# Mutating an antibody Fv against a fibronectin type III domain

The antibody covered a patch of strands and adjoining loops on a fibronectin type III domain-containing protein from Euteleostomi. This surface mixed charged side chains with tyrosine, methionine, serine and threonine.

Target: MSTPMLPPVGVQAVALTHDAVRVSWADNSVQKNQKTAEVRFYTIRWRTSYSTSSKYKSADTTSLSHTVTGLKPNTMYEFSVMVTKGRRSSTWSMTAHATTYETGKHN

Starting Fv: VH: EVKLVESGGGLVQPGGSLRLACATSGFIFKYAIMSWVRQPPGKALEWLGFIENDDDETTTEYSASVKGRFTISRDNSQSSLYLQMNTLRAEDSATYYCARLGMKGNKLKEYWGQGTLVTVSA VL: DIVMTQSPSSLAVSAGEKVTMNCKSSQSLYSSSRQKNMLAWYQQKPGQSPKLLIYWASNRASGVPDRFTGSGSGTDFALTISSVQAEDLAVYYCKQDLELDTFGGGTKLEIK

Structure prediction before any mutation:
């Protein structure tokens, strides 16, 4: 019985433009002195926060952040992250939300 | 200045067809999440379905009561949403609304048209 | 389909009074993937289109006065108006948007 993998924590989503959101997180499962051959990666999933749509889009990264692009303007999205190490995967993190800017507006 | 205006309602016989339009302005239509909702006279609201663009994909879903008879579509060049209604029945008599789900600040805001009346009778 | 049951079907109160109306779903509206109760409240004044008041059970939509409060979780939800005003005369609908949206039957609020 393998030890349960903890999901990423501290998930933050920050709108960058009308069509992009930067998502970042922390991974408390990282063991800094371990010389493991197993590669870990993160899967980010997202969808609109308030529609009846059930479909997610996703992306993988080995980084602790990812910029999601191709989003609709002035739209709230929900984001969650999981970690995979070898054959083990975590559950999904708590969700984070961000609303893209209107077209022609930036912060 | 978001506006939604339904049209195309009227009197139709059972078994007939009717096409409703929802003309829109004040937002970027091709990115919108749009739905149709109806209300028979004196009765509760009934959700019919939605349409959402996502990149180059279009997603629709329908309530069980209309699936297979009604089709939601759009024309991005005309900023218009449509509801094609086939095989109409008396129980389809209602005021039909289009609605857009949007945001203002960090809060949801829905925009609704005024409705168009459909009467199905012999 | 998820069945939404509202109670009471109608009520009448005096201006300034507190009103609570209820909405019950045939199954839990909690979405584990969204981590929210997928319940909304709508107001429909006579002769007007519906207006979104509350989403995710307790979040006020843009422009909705603080006197409107949504509460509840799982299968049991309530809308409270802390001090009813004359313009609150309307039918109030709950709606689940967990699975192919369904509305409740409505609660008609009259002002004495």
């Amino acid at each position: 019985m393998s030890t349960p993998m903890l999901p990423p924590v501290g998930v933050q989503a920050v709108a960058l433009t009308h069509d992009a959101v930067r998502v970042s997180w922390a991974d408390n499962s990282v063991q800094k002195n371990q010389k493991t051959a197993e590669v870990r990666f993160y899967t980010i999933r997202w969808r609109t926060s308030y529609s009846t749509s059930s479909k997610y889009k996703s992306a993988d990264t080995t980084s602790l952040s990812h910029t999601v692009t191709g989003l609709k303007p002035n739209t709230m999205y929900e984001f969650s992250v999981m970690v995979t190490k070898g054959r083990r995967s975590s559950t999904w993190s708590m969700t984070a939300h961000a609303t893209t800017y209107e077209t022609g507006k930036h912060n | 200045e978001v506006k939604l205006v339904e049209s195309g309602g009227g009197l139709v016989q059972p078994g007939g067809s009717l096409r409703l339009a929802c003309a829109t302005s004040g937002f970027i239509f091709k990115y919108a999440i749009m739905s149709w909702v109806r209300q028979p006279p004196g009765k509760a609201l009934e959700w019919l379905g939605f349409i959402e663009n996502d990149d180059d994909e279009t997603t629709t879903e329908y309530s069980a009561s209309v699936k297979g008879r009604f089709t939601i579509s759009r024309d991005n060049s005309q900023s218009s949403l449509y509801l094609q209604m086939n095989t109409l029945r008396a129980e389809d008599s209602a005021t039909y609304y289009c609605a857009r789900l949007g945001m203002k600040g960090n809060k949801l805001k829905e925009y609704w048209g005024q409705g168009t009346l459909v009467t199905v009778s012999a | 389909d998820i069945v939404m049951t509202q109670s009471p079907s109608s009520l009448a109160v005096s201006a300034g009074e507190k009103v609570t109306m209820n909405c019950k779903s045939s199954q839990s509206l909690y979405s584990s993937s969204r981590q929210k109760n997928m319940l909304a409240w709508y107001q429909q004044k006579p002769g007007q289109s519906p207006k979104l008041l509350i989403y995710w059970a307790s979040n006020r939509a843009s422009g909705v006065p603080d006197r409107f409060t949504g509460s509840g979780s799982g299968t049991d939800f309530a809308l409270t108006i802390s001090s009813v005003q004359a313009e609150d005369l309307a039918v109030y609908y709950c709606k689940q948007d967990l699975e192919l949206d369904t509305f409740g039957g409505g609660t008609k609020l009259e002002i004495k």

All structures and effects on binding were computed, not measured. HC and LC mark the antibody's heavy and light chains, each numbered sequentially; residues without a chain label belong to the target. Each variant was compared with the template, the best design up to that point.

(1) HC p.Arg100Phe + LC p.Arg34Lys was predicted to be very harmful and gave no reliable model of the complex. HC Arg100 in CDR-H3 had only grazed Asn74. LC Arg34 in CDR-L1, despite lying near the positive Arg47, had formed a salt bridge with Glu78 and hydrogen bonds to the backbone of Thr48, Ser49 and Ser51. Lysine keeps the charge but lacks the branched guanidinium group, a plausible cause, although neither mutation was tested alone.

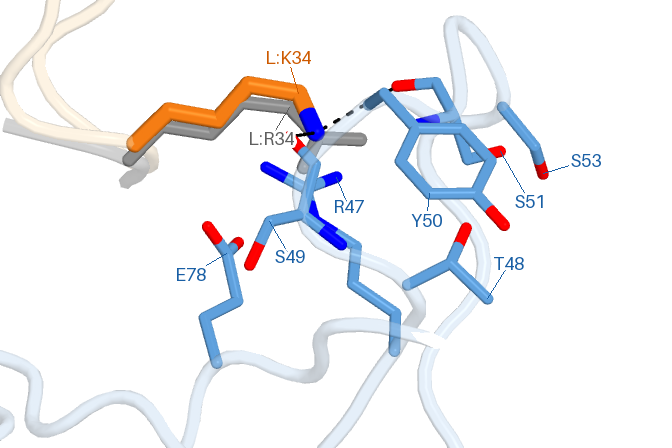
LC p.Arg34Lys near Arg47, Ser49 and Glu78, with the old side chain gray, the new one orange and target residues blue. Here and below, any dashes link polar atoms that lie close in one sampled model; the text counts only contacts that most of the models share.

(2) HC p.Tyr31Ala + HC p.Glu52Ser + HC p.Leu101Arg also underperformed badly in silico, leaving the binding mode uncertain. In the template, HC Tyr31 (CDR-H1) lay against Lys72 and Pro73, HC Glu52 (CDR-H2) paired with Lys72, and HC Leu101 (CDR-H3) rested on Tyr50. Removing a ring and an acid while placing a charge at a hydrophobic contact may have disturbed several sites at once.

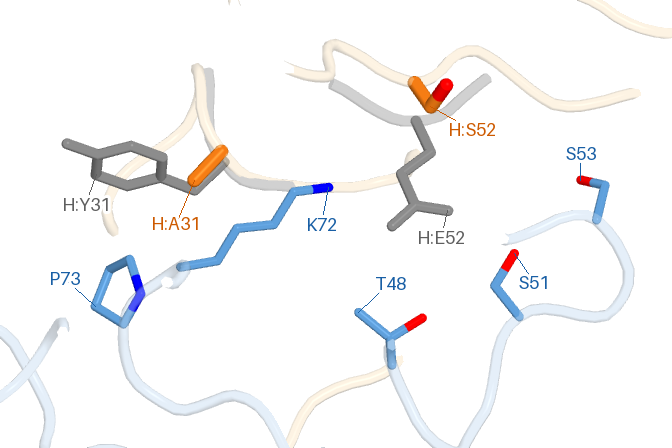
HC p.Tyr31Ala + HC p.Glu52Ser with Ser53, Lys72 and Pro73.

(3) HC p.Glu110Ala + LC p.Asp97Ser outperformed the template in silico and replaced it. Position 110 in CDR-H3 made no lasting target contact before or after, and position 97 in CDR-L3 lost a faint one with Thr52. Elsewhere, LC Gln35 gained a hydrogen bond to Thr95. Any benefit from removing these acids was probably indirect.

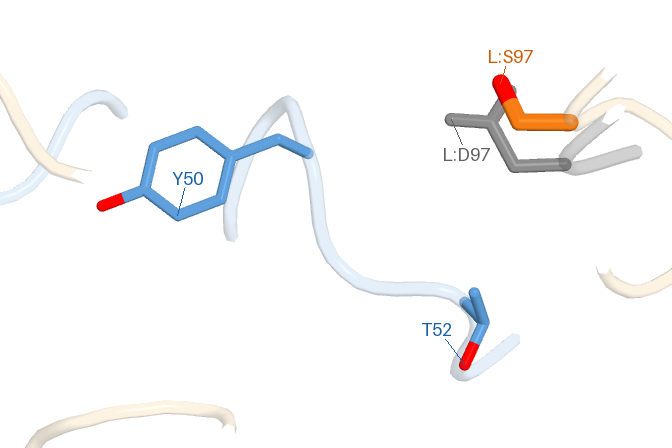
LC p.Asp97Ser with Tyr50 and Thr52.

(4) The predicted effect of HC p.Ile33Ala + HC p.Phe50Ile + HC p.Leu101Ile was strongly negative. HC Ile33 (CDR-H1), HC Phe50 (CDR-H2) and HC Leu101 had sat against Ser51, Thr52 and Tyr50, respectively, whereas their replacements only brushed the target. The salt bridge from HC Asp54 to Lys57 also disappeared. Isoleucine branches closer to the backbone than leucine and may have fitted Tyr50 poorly.

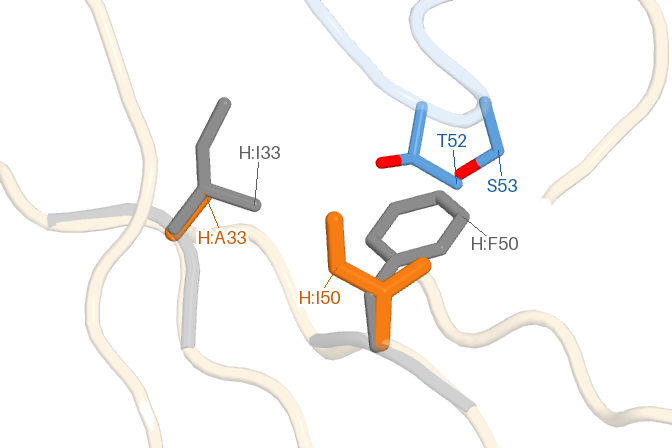
HC p.Ile33Ala + HC p.Phe50Ile near Thr52 and Ser53, with the old binder superimposed on the new pose.

(5) HC p.Tyr31Asp + HC p.Thr58Ile + LC p.Arg34His + LC p.Ser97Asp was predicted to be harmful. HC Asp31 still met Lys72 but lost Pro73. LC His34 hydrogen-bonded to Arg47 and Glu78, yet the salt bridge was gone and only Ser49 remained among its backbone partners. A shorter, mostly neutral side chain apparently could not replace arginine's network. HC position 58 (CDR-H2) and LC position 97 had no steady contacts in either form.

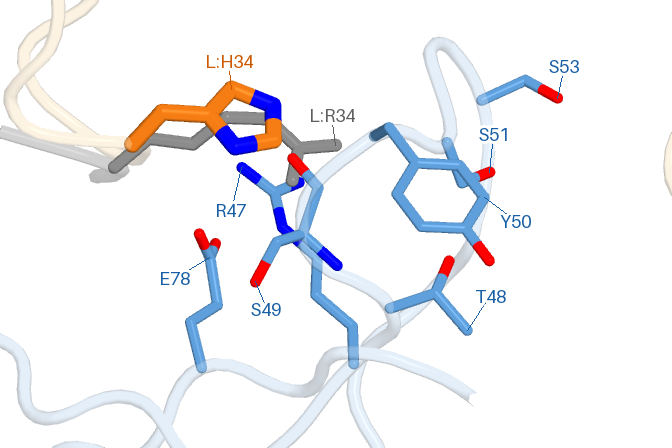
LC p.Arg34His with Arg47, Ser49 and Glu78.

(6) HC p.Ile28Lys + HC p.Lys30Ser + LC p.Gln35Asn fell far below the template in silico. In CDR-H1, position 28 lost its contact with Thr103, while position 30 remained unengaged. LC Gln35 in CDR-L1 had lain along Met94 and hydrogen-bonded to Thr95. Asparagine, one methylene shorter, scarcely reached either, suggesting that the amide needed glutamine's length.

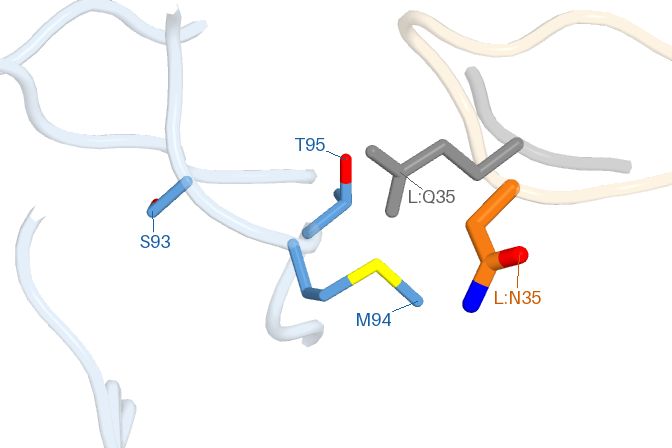
LC p.Gln35Asn with Ser93, Met94 and Thr95.

(7) HC p.Ile33Gly + HC p.Met103Ile + HC p.Lys109Arg + LC p.Asp101Ala was predicted to be helpful and became the template. In CDR-H3, HC Ile103 kept methionine's contacts with Met76 and Thr99, but not those with Tyr50 and Asn74, and position 109 stayed out of contact. HC Gly33 gave up Ser51, and LC Ala101 (CDR-L3) gave up a slight touch on Thr52. LC Ser33 gained contact with Tyr56, while HC Glu52 lost its salt bridge to Lys72. These mostly reduced contacts did not explain the gain.

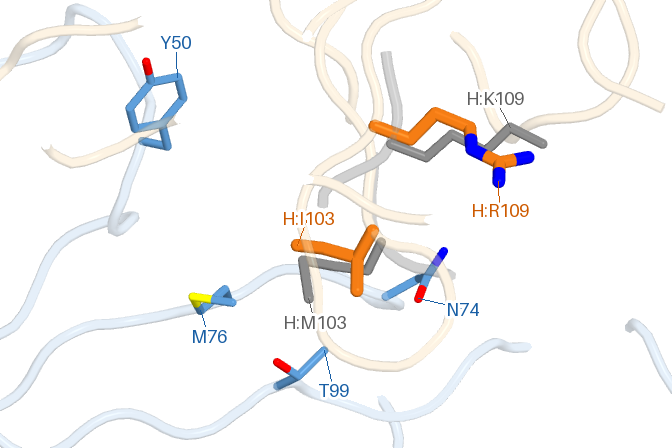
HC p.Met103Ile + HC p.Lys109Arg with Tyr50, Asn74, Met76 and Thr99.

(8) For HC p.Phe50Leu + HC p.Leu101Glu + HC p.Leu108Ala, the predicted effect was strongly negative. HC Leu50 retained Thr52 and added Ser53, and HC Ala108 (CDR-H3) still met Tyr50, but HC Glu101 hardly reached that ring. HC Asp54 and HC Asp55 both lost Lys57, while HC Glu52 and HC Asp54 paired with Lys72. Weakening the hydrophobic cover of Tyr50 may have let the antibody shift.

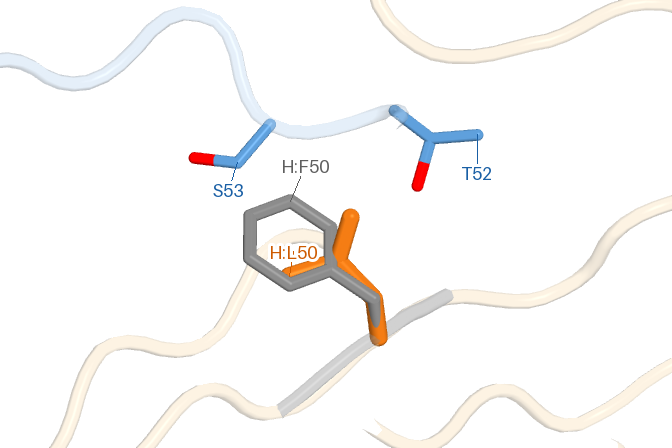
HC p.Phe50Leu near Thr52 and Ser53, with the old binder superimposed on the new pose.

(9) HC p.Asp55Glu + HC p.Leu108Trp + LC p.Trp56Tyr underperformed in silico. HC Glu55 (CDR-H2) preserved the salt bridge to Lys57, and HC Trp108 extended beyond Tyr50 to Ser49 and Met76. In CDR-L2, however, LC Tyr56 exchanged tryptophan's packing against Ser49 and His97 for a hydrogen bond to the Ser49 backbone. The broader indole ring may have suited this surface better.

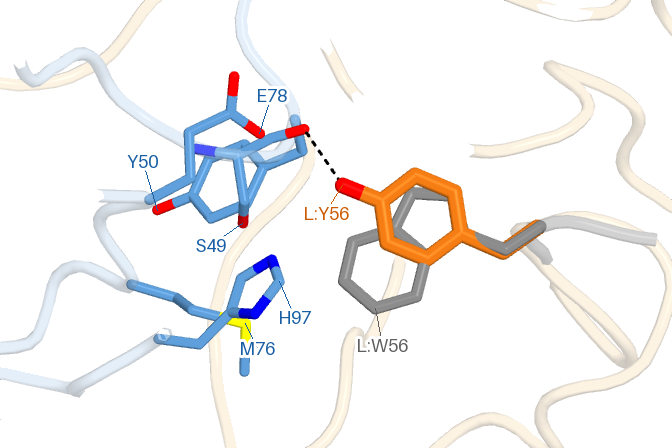
LC p.Trp56Tyr with Ser49, Met76 and His97.

(10) HC p.Glu52Ile + HC p.Ile103Leu was predicted to be harmful. HC Ile52 touched Ser53 but could not reproduce glutamate's hydrogen bond to its backbone. HC Leu103 kept Met76 and traded Thr99 for Asn74 and Thr75, and HC Asn106 in CDR-H3 lost its hydrogen bond to Thr99. Either lost polar contact could have contributed.

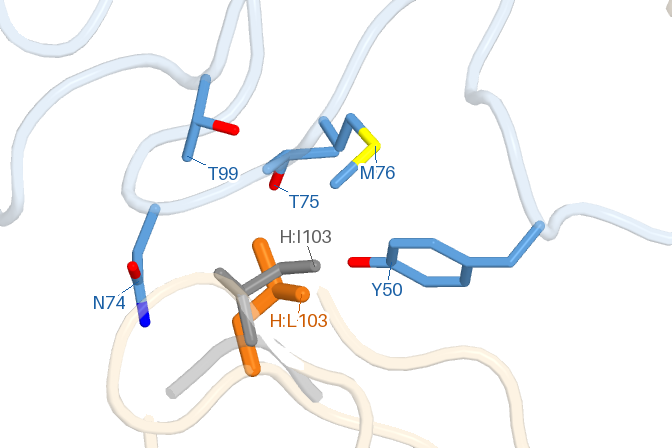
HC p.Ile103Leu with Asn74, Thr75, Met76 and Thr99.

(11) HC p.Glu57Asp + HC p.Gly105Asn was predicted to be harmless but brought no gain, so the template stayed. The shorter acid in CDR-H2 lost a salt bridge to Lys55, and position 105 in CDR-H3 remained without a steady partner. HC Ile103 gained a backbone hydrogen bond to Asn74, while LC Ser33 lost Tyr56. The Lys55 bridge therefore seemed dispensable.

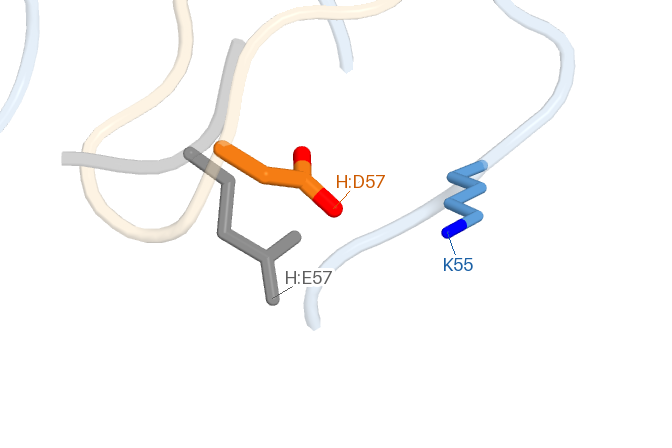
HC p.Glu57Asp with Lys55.

(12) HC p.Asp54Ala + LC p.Ser33Leu underperformed severely in silico, and no dependable pose emerged. HC Asp54 (CDR-H2) had paired with Lys57, and LC Ser33 (CDR-L1) had hydrogen-bonded to Arg47 and, through its backbone, to Tyr56. Both replacements put a nonpolar side chain where a basic residue had found a polar partner, a likely cost whose shares could not be separated.

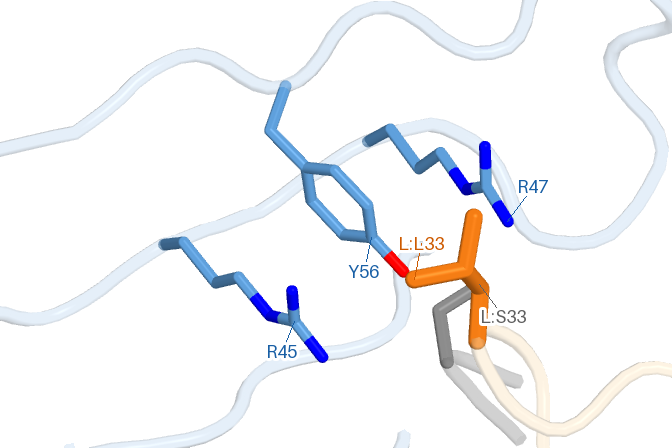
LC p.Ser33Leu with Arg45, Arg47 and Tyr56.

(13) HC p.Phe50Ser + HC p.Glu57Asp + LC p.Glu99Thr had a positive predicted effect and was adopted as the template. HC Ser50 still contacted Thr52, so an aromatic ring was evidently unnecessary there. HC Asp57 kept only a faint contact with Lys55, position 99 in CDR-L3 had none before or after, and LC Ser33 no longer lay against Tyr56. A small hydroxyl side chain may have suited the polar loop, but the contacts left the improvement unexplained.

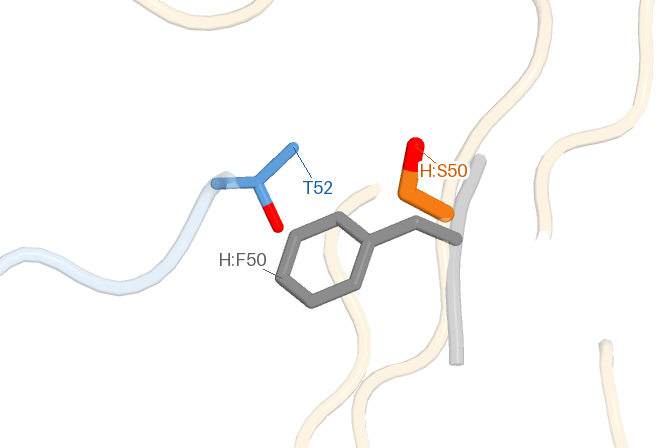
HC p.Phe50Ser with Thr52.

(14) LC p.Gln35Asn + LC p.Trp56Tyr was predicted to be very harmful. LC Asn35 lost glutamine's hydrogen bonds to the Ser93 and Thr95 backbone and only skimmed Met94. LC Tyr56 again bonded to the Ser49 backbone instead of covering the surface, here Ser49 and Met76. HC Asn106 also lost Thr99. The result echoed variants 6 and 9, supporting a need for reach and ring area.

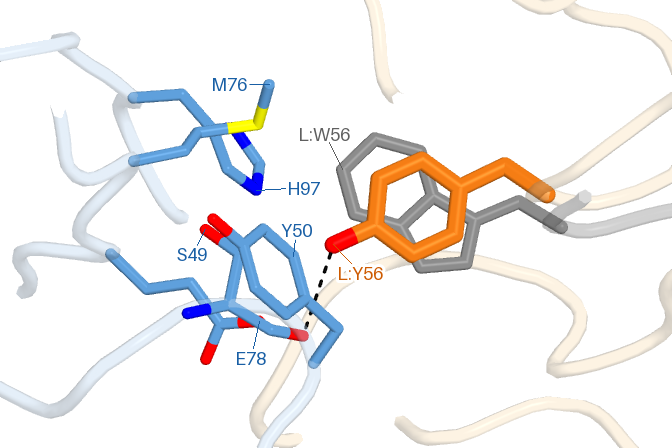
LC p.Trp56Tyr with Ser49, Tyr50 and Met76.

(15) HC p.Ile28Leu + HC p.Asp57Arg + HC p.Ile103Arg underperformed by a wide margin in silico. Position 28 remained marginal near Pro73 and Thr103, while HC Arg57 lost the weak contact with the like-charged Lys55. HC Arg103 engaged Asn74 and Thr99 but abandoned Tyr50 and Met76, and the bond from HC Asn106 to Thr99 vanished. A charged group probably fitted this hydrophobic patch poorly.

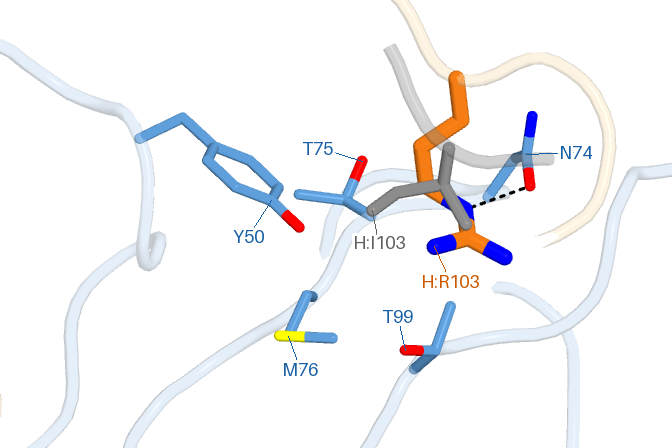
HC p.Ile103Arg with Tyr50, Asn74, Met76 and Thr99.

Variant 13 was the best design overall, far outperforming the starting Fv in silico with a confidently modelled interface. It carried HC p.Ile33Gly + HC p.Phe50Ser + HC p.Glu57Asp + HC p.Met103Ile + HC p.Lys109Arg + HC p.Glu110Ala + LC p.Asp97Ser + LC p.Glu99Thr + LC p.Asp101Ala.

Final Fv: VH: EVKLVESGGGLVQPGGSLRLACATSGFIFKYAGMSWVRQPPGKALEWLGSIENDDDDTTTEYSASVKGRFTISRDNSQSSLYLQMNTLRAEDSATYYCARLGIKGNKLRAYWGQGTLVTVSA VL: DIVMTQSPSSLAVSAGEKVTMNCKSSQSLYSSSRQKNMLAWYQQKPGQSPKLLIYWASNRASGVPDRFTGSGSGTDFALTISSVQAEDLAVYYCKQSLTLATFGGGTKLEIK

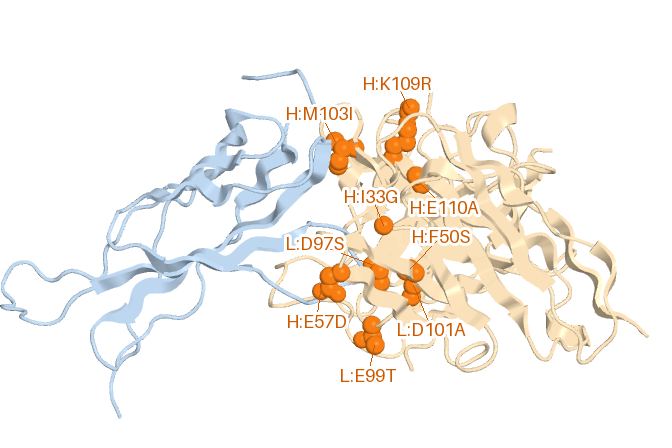
The final complex, with the target pale blue, the binder pale orange and side chains that differ from the start as orange spheres.

Because mutations always came in groups, individual preferences remained inferences. The predictions favored hydrophobic cover of Tyr50 and Met76, supplied by HC Leu101, HC Ile103, HC Leu108 and LC Trp56, together with the ring of HC Tyr31 against Lys72 and Pro73. Among polar contacts, they favored acids at HC positions 54 and 55 for Lys57, HC Glu52 for the loop around Thr52, and HC Asn106 for Thr99. On the light chain, they favored LC Ser33 for Arg47, LC Arg34 for Glu78 and the nearby backbone, and LC Gln35 for Ser93 to Thr95.

Small residues were tolerated at HC positions 33 and 50, and every predicted improvement included removal of a CDR-L3 acid that made little or no contact. The changes to avoid, according to the predictions, were shortening LC Arg34 or LC Gln35, shrinking LC Trp56, replacing HC Leu101, placing charge against Tyr50 and Met76, and stripping Arg47 and Lys57 of their polar partners.